The target was chorismate mutase from a Gemmatimonadaceae bacterium, an enzyme that converts chorismate to prephenate on the way to aromatic amino acids. The site was mostly helical, with a short loop along one side, and it mixed hydrophobic and aromatic side chains with charged ones.

Target sequence: MVSQAGGEEEALQMELARCREEIATVDSAFITLLSKRVALARQTGMLKQKLGLSILDPQREAARIRVAIASARAEGLDPESVREIFWHILGLSRKAQYSEKR

The starting design was a helical minibinder of 94 residues: SEEKKKLIEELQEFLGNVALARYASEDPEEFKEYKAKLRRKLKELKKRAGKFDDDSINEFIKLLEKLLDNIEEITKEEIKEAEKKLEELKKKNQ

Here is the predicted structure of the unmutated complex.
């Protein structure tokens, strides 16, 4: 039976498990916020329809990406990775603006 | 058919991506990179469209090809016209 080495490995494994649990909590929060963003996108789509406005608003979308990139830099995140994430978030939002209610 | 409806949904998303690339790109190298990625995707969609032999779909793909070829020069009017064509395509296939 290893005494010091076994205790250290067990402590590291417990710390890893704790980090994984925290990541799962963060993932849940991401989905909650994304769901809220999609609900707002659906509402935006209905309003655009009533106002006779185009669903496509690429200048506003581009502005959202620029803000996200600036925030990424401030947080020490890789801007290119955040740009790619927001590209997909905006795609999800466009889909929500076009769709019938879910 | 469900395959046709799915293809039309992907064409709708493609139009949004072309429009975003037009306004999100800041220099010629970014346009070149986005253009290459979008061209690969459009080639895939065009291949799938061949199964249906549908004039309306083929015409819309030609419109997307024109927009992509001139991505640096896409105007708001062209985007609006493309959206109108997309809505006509969706109605035909409801």
């Amino acid at each position: 039976m290893v005494s010091q080495a076994g205790g250290e490995e067990e402590a590291l494994q417990m710390e890893l498990a704790r980090c994984r649990e925290e990541i799962a909590t963060v993932d849940s929060a991401f989905i909650t916020l994304l769901s809220k963003r999609v609900a707002l996108a659906r509402q935006t789509g209905m309003l655009k329809q009533k106002l006779g406005l185009s669903i496509l608003d690429p200048q506003r979308e581009a502005a959202r990406i620029r803000v996200a990139i600036a925030s990424a830099r401030a947080e020490g995140l890789d801007p290119e990775s955040v740009r790619e994430i927001f590209w997909h978030i905006l795609g999800l939002s466009r889909k929500a603006q076009y769709s019938e209610k879910r | 058919s469900e395959e046709k409806k799915k293809l039309i949904e992907e064409l709708q998303e493609f139009l949004g991506n072309v429009a975003l690339a037009r306004y999100a790109s800041e220099d010629p190298e970014e346009f070149k990179e986005y253009k290459a990625k979008l061209r690969r995707k459009l080639k895939e969609l065009k291949k799938r469209a061949g199964k249906f032999d549908d004039d309306s779909i083929n015409e819309f793909i030609k419109l997307l090809e024109k927009l992509l070829d001139n991505i640096e020069e896409i105007t708001k009017e062209e985007i609006k016209e493309a959206e109108k064509k997309l809505e006509e395509l969706k109605k035909k296939n409801q």

Every structure and effect described here was computed, and none comes from a binding measurement.

In the starting model, binder helix 1 lay across the site, with L20 against target E61, A62, I65 and W87. Helix 2 reached target R83 and W87, while helix 4 met the target loop at S54, I55 and L56, along with nearby target Y98. Each variant was compared with its parent, the best design up to that point. Below, target residues are always marked as such, and all others belong to the binder.

With I79→V + E83→D + E87→I, all in helix 4, predicted binding was improved. V79 kept the contact with target L56 and added target P58. The shorter D83 gave up a hydrogen bond to the backbone of target L56 but kept those to target S54, Y98 and the I55 backbone. I87 rested against target Y98, which the glutamate had only grazed, plausibly because a hydrocarbon side chain suits an aromatic ring better. The three substitutions shared the credit, and this variant became the parent.

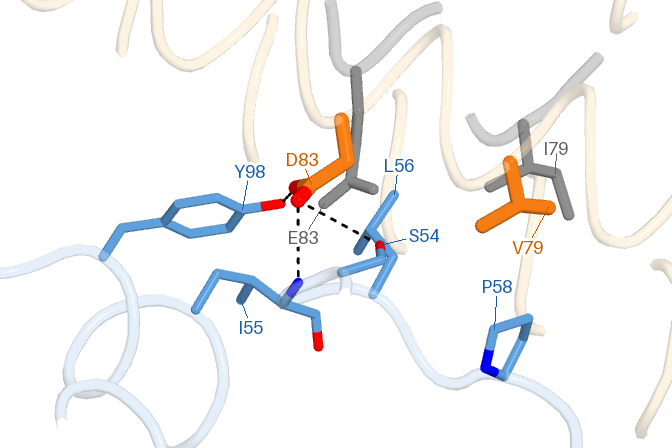
E83→D and I79→V beside target S54, I55, L56, P58 and Y98, with old side chains in gray, new ones in orange and target residues in blue. These views use one predicted model apiece and draw its polar contacts as dashes; the discussion ignores those that don't recur across predictions.

A19→V + D83→G was predicted to bind far more weakly. V19 met target P58 just as alanine had. Glycine, with no side chain, lost all of D83's hydrogen bonds, and I87 came away from target Y98. The missing carboxylate was the likelier cause, although glycine also tends to destabilize helices.

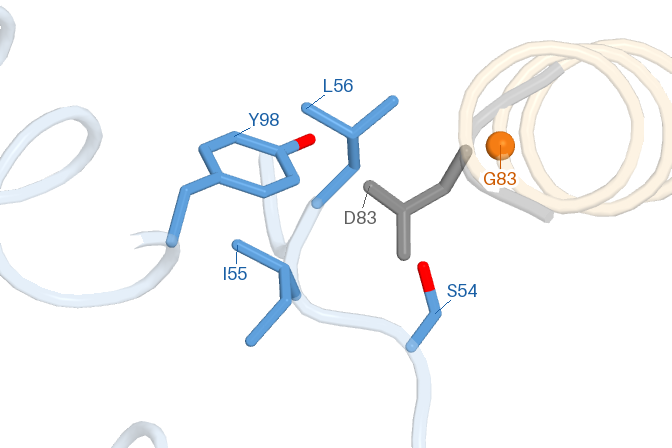
D83→G with target S54, I55, L56 and Y98.

The predicted effect of L15→F + A21→L + D83→E was strongly negative. F15 still touched target L56, L21 still touched target W87, and E83 hydrogen-bonded to the target loop and Y98. However, V79 lost target P58, K80 lost target S54, and I87 lost target Y98. Together, the larger side chains may have nudged helix 4 out of position.

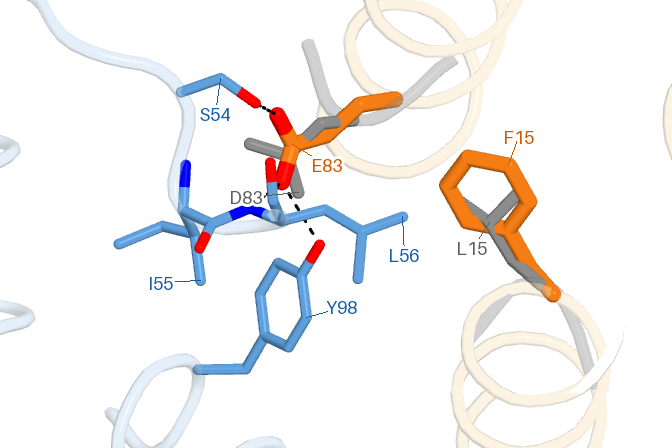
D83→E and L15→F near target S54, I55, L56 and Y98.

N17→Y + V79→L underperformed badly in silico. In helix 1, N17 had hydrogen-bonded to target W87 and R94, whereas tyrosine simply lay against target W87 and G91. L79 only brushed target L56 and P58, and other helix 4 contacts loosened. Either the lost hydrogen bonds or the poorer fit at 79 could have been responsible.

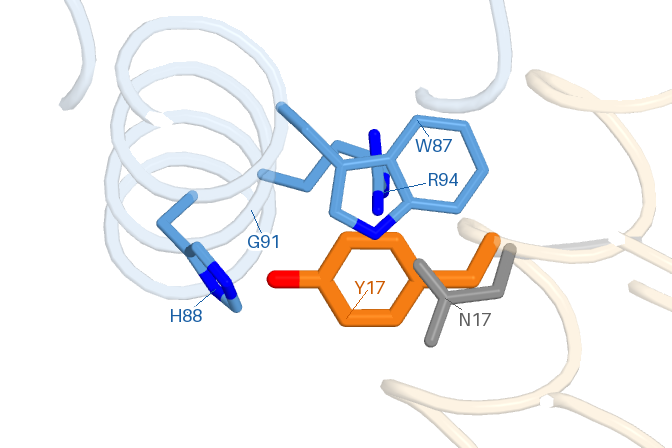
N17→Y among target W87, H88, G91 and R94.

For N17→W + L20→R + K80→G, predicted binding was sharply reduced. The binder could not be placed reliably, so only the old contacts offered clues. The substitutions removed the asparagine that bonded to target W87 and R94, put a charge into the largely hydrophobic patch around target I65, and deleted the side chain that touched target S54.

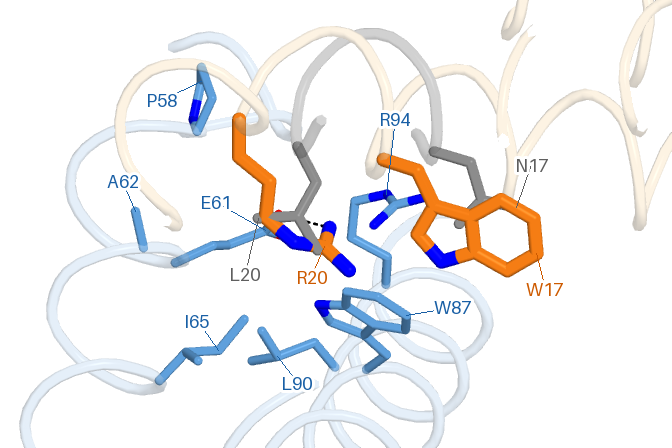
L20→R and N17→W with target P58, E61, A62, I65, W87, L90 and R94.

Q12→F + L20→N was computed to be highly unfavorable, and its position on the target was uncertain. Q12 had leaned on target Y98. Asparagine is smaller and more polar than leucine, so it probably made a poor partner for target A62, I65 and W87, though the phenylalanine may also have contributed.

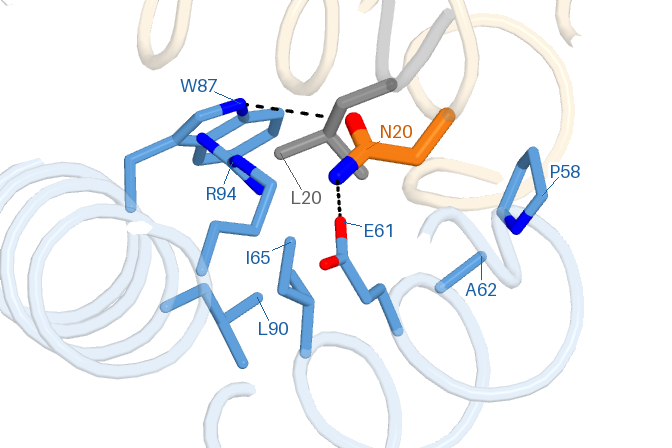
L20→N facing target P58, E61, A62, I65, W87, L90 and R94.

A24→Y + D83→V had a large negative predicted effect, with no dependable model of the complex. A24 had sat against target A62, where a tyrosine may not have had room. Valine's side chain could supply none of the hydrogen bonds that D83 had made to the target loop and Y98.

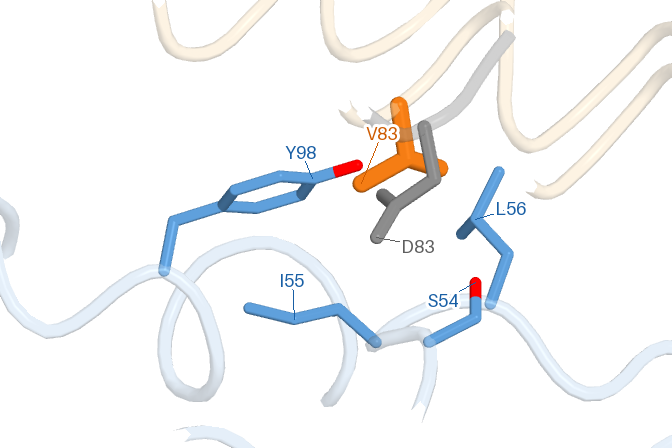
D83→V beside target S54, I55, L56 and Y98.

Q12→F + L20→W + A21→F was predicted to bind much more weakly. No trustworthy arrangement emerged. In the parent, Q12 had touched target Y98, and both L20 and A21 had touched target W87. Large rings at these neighboring helix 1 positions may have crowded the surface, even though they were hydrophobic.

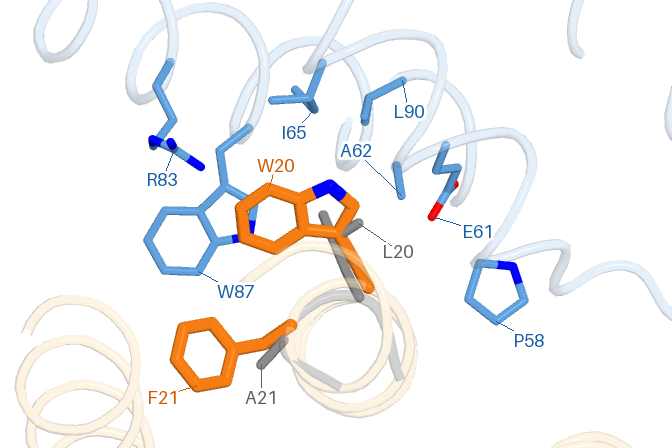
L20→W and A21→F with target P58, E61, A62, I65, R83, W87 and L90.

With Y23→T + A24→L + Y34→W, predicted binding was greatly reduced. Yet T23 kept target P58 and Q59 and added A62, L24 extended from target A62 to I65 and W87, and W34 in helix 2 stayed against target W87. The contacts did not explain the result, a reminder that touching more residues need not mean a better fit.

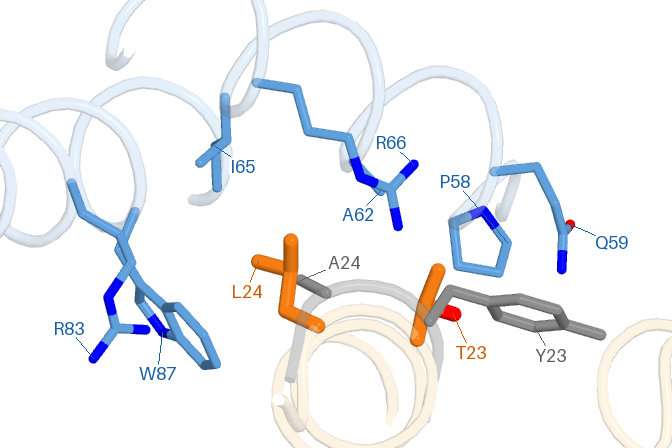
A24→L and Y23→T near target P58, Q59, A62, I65, R66, R83 and W87.

Y34→F + K46→E, both in helix 2, underperformed the parent in silico. The ring at 34 stayed against target W87 without its hydroxyl, and position 46 had no lasting contact in either form. Elsewhere, A21 lost target W87, and Y23 moved from target P58 and Q59 to A62, suggesting an indirect shift of helix 1.

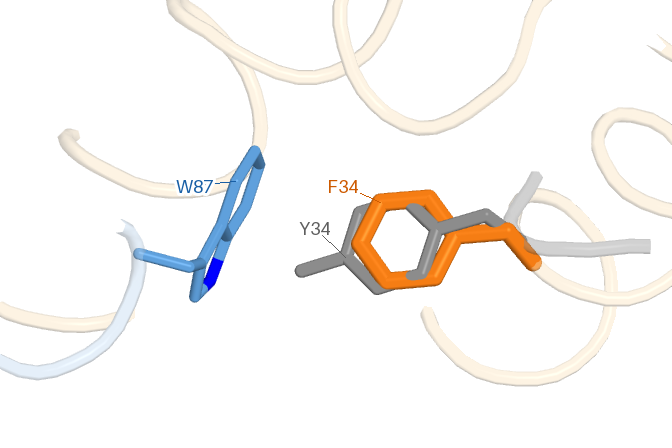
Y34→F next to target W87.

G16→D + N17→I + Q94→N was computed to be very unfavorable, leaving the binder's placement unresolved. G16 had passed close to target L56 and R94, perhaps with little space for a side chain, and isoleucine could not replace the hydrogen bonds of N17. The terminal Q94 had only skimmed target E100 and seemed a less likely cause.

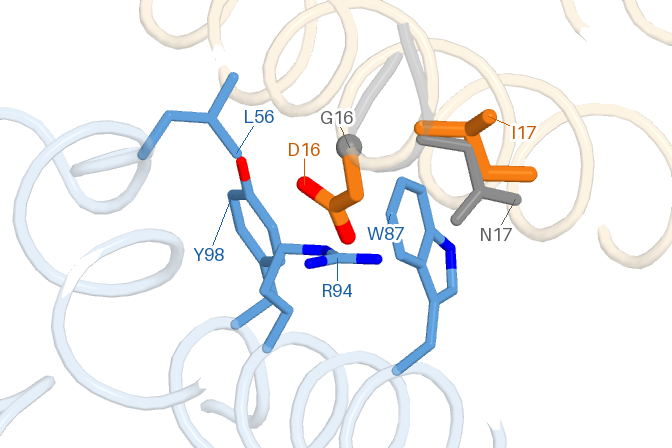
N17→I and G16→D, with the variant laid onto the parent's pose, near target L56, W87, R94 and Y98.

The predicted effect of A24→G + E30→K was negative. G24 made a backbone hydrogen bond to target R83 in place of alanine's contact with target A62, and A21 lost target W87. K30 removed a like-charge pairing with target E80 but hardly engaged that residue. Any electrostatic relief was apparently outweighed, perhaps by looser packing or a more flexible helix end.

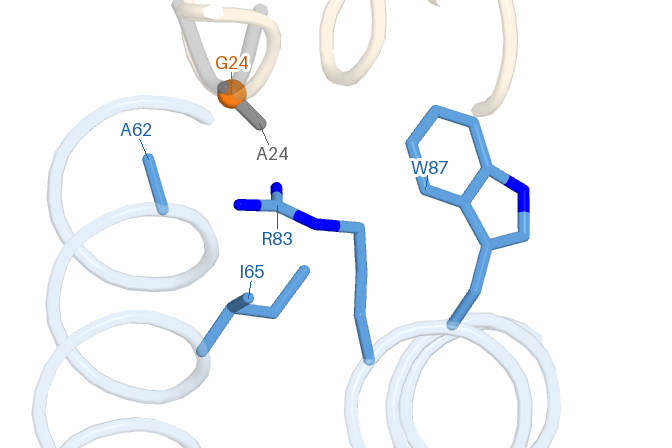
A24→G with target A62, I65, R83 and W87.

E13→Y + L20→P fell far below the parent in silico and yielded no reliable complex. E13 had made only marginal contact with target R94. Proline both removed leucine's reach toward target I65 and W87 and was likely to distort helix 1, since it cannot donate a backbone hydrogen bond.

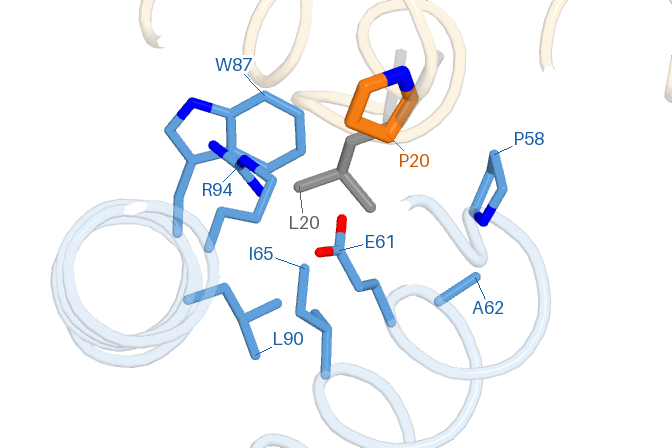
L20→P opposite target P58, E61, A62, I65, W87, L90 and R94.

S25→I + V79→D was predicted to bind more tightly. In the loop after helix 1, serine had hardly reached target R83, whereas isoleucine settled against target W87. D79 kept valine's contacts with target L56 and P58. Y23 gained a hydrogen bond to target Q59 and E30 a salt bridge to target R83, while A21 lost target W87, A24 lost target A62, and D83 lost its hydrogen bond to target S54. Covering the tryptophan with isoleucine was a plausible source of the gain, but neither substitution was tried alone. This variant became the new parent.

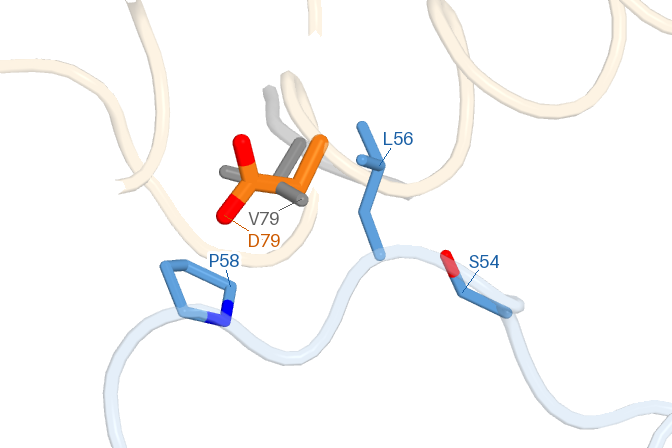
V79→D beside target S54, L56 and P58.

With K5→I + E9→D + K90→M, predicted binding was essentially unchanged. Position 5, early in helix 1, stayed clear of the target. The shorter D9 lost glutamate's salt bridge to target K95, and D79 lost target P58. In helix 4, M90 lay against target Y98 as lysine had, probably because both offer a long nonpolar stretch. The parent was kept.

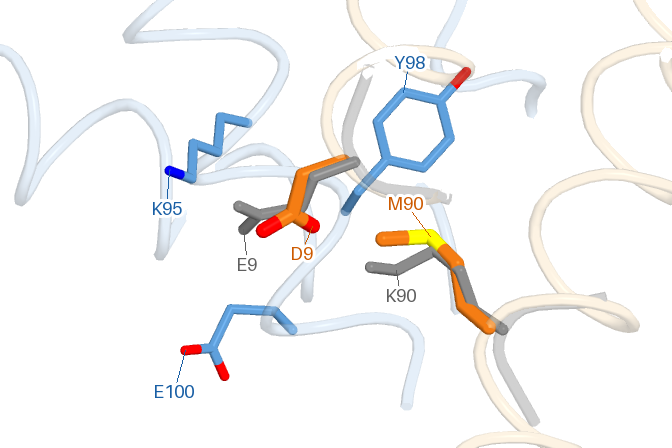
K90→M and E9→D with target K95, Y98 and E100.

K5→I + E9→D, without the methionine, was also computed to be about neutral. Neither new residue held a contact with the target. The salt bridge to target K95 thus appeared dispensable, as exposed ion pairs often are.

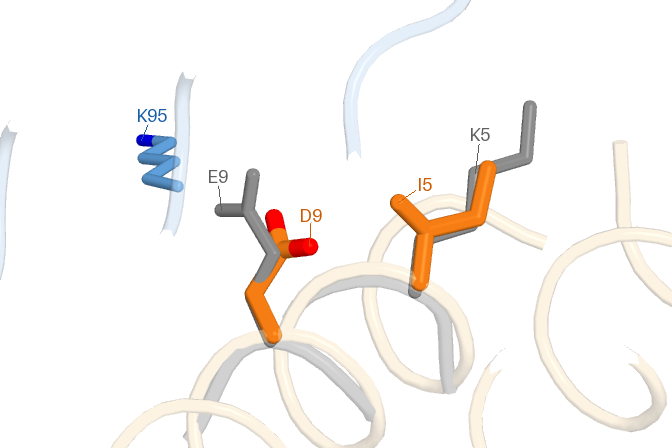
E9→D and K5→I, shown with target K95.

K6→E + E33→A performed much like the parent in silico. These positions, in helices 1 and 2, did not engage the target before or after. N17 lost its hydrogen bond to target R94 and D79 its contact with target P58, with no evident cost.

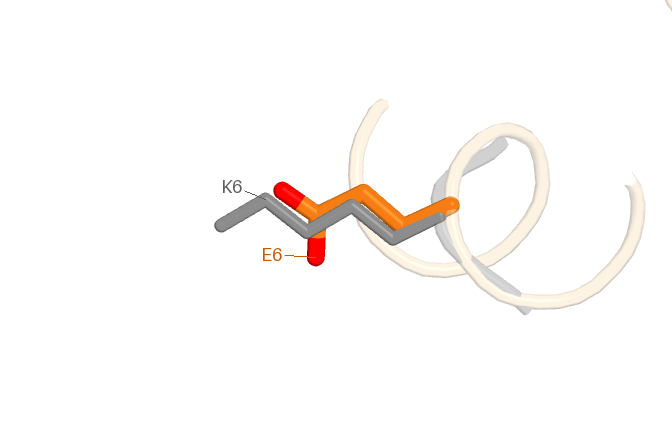
K6→E, with no target residue close enough to be drawn.

The predicted effect of K5→I + K90→M was negligible. I5 remained off the interface, and M90 again took lysine's place against target Y98. The hydrogen bond from N17 to target R94 dropped out here too, suggesting that it was not essential.

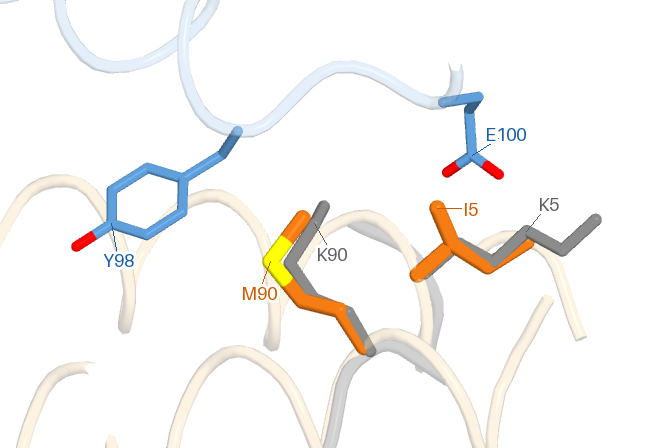
K90→M and K5→I, shown with target Y98 and E100.

The best design overall was the S25→I + V79→D variant, which differed from the start by S25→I + I79→D + E83→D + E87→I. Its predicted binding was greatly improved over the starting design, and its interface was modelled with confidence.

Final sequence: SEEKKKLIEELQEFLGNVALARYAIEDPEEFKEYKAKLRRKLKELKKRAGKFDDDSINEFIKLLEKLLDNIEEITKEEDKEADKKLIELKKKNQ

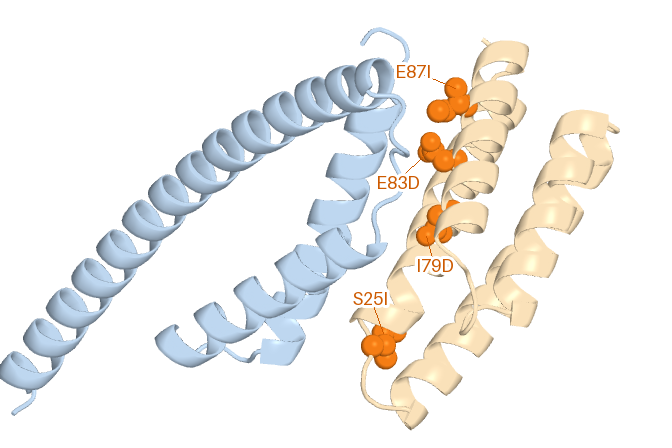
The whole final complex, with the target in pale blue, the binder in pale orange and side chains that differ from the start as orange spheres.

Since substitutions always came in groups, the lessons for individual positions were inferences. The predictions favored a binder that covered both target W87 and target Y98. Around target W87, that meant leucine at 20, a compact hydrogen-bonding asparagine at 17, small alanines at 21 and 24, isoleucine at 25 and tyrosine at 34. Nearby, L15 met target L56, A19 and Y23 met target P58, and E30 paired with target R83.

On helix 4, the predictions favored a short carboxylate at 83, bonding to target Y98 and the backbone of target I55, and a hydrophobic isoleucine at 87. Q12, L86 and either lysine or methionine at 90 completed the cover of target Y98. Position 79 seemed to suit a short side chain, whether valine or aspartate, while positions 5, 6, 9 and 33 tolerated the changes tried.

The predictions argued against charged, polar, oversized or helix-breaking replacements for L20, against bulky or hydrophobic replacements for N17, and against losing the carboxylate at 83. Variants that enlarged 21 or 24, or reduced 24 to glycine, also fared worse. In these models, the target favored closely fitted side chains over added bulk.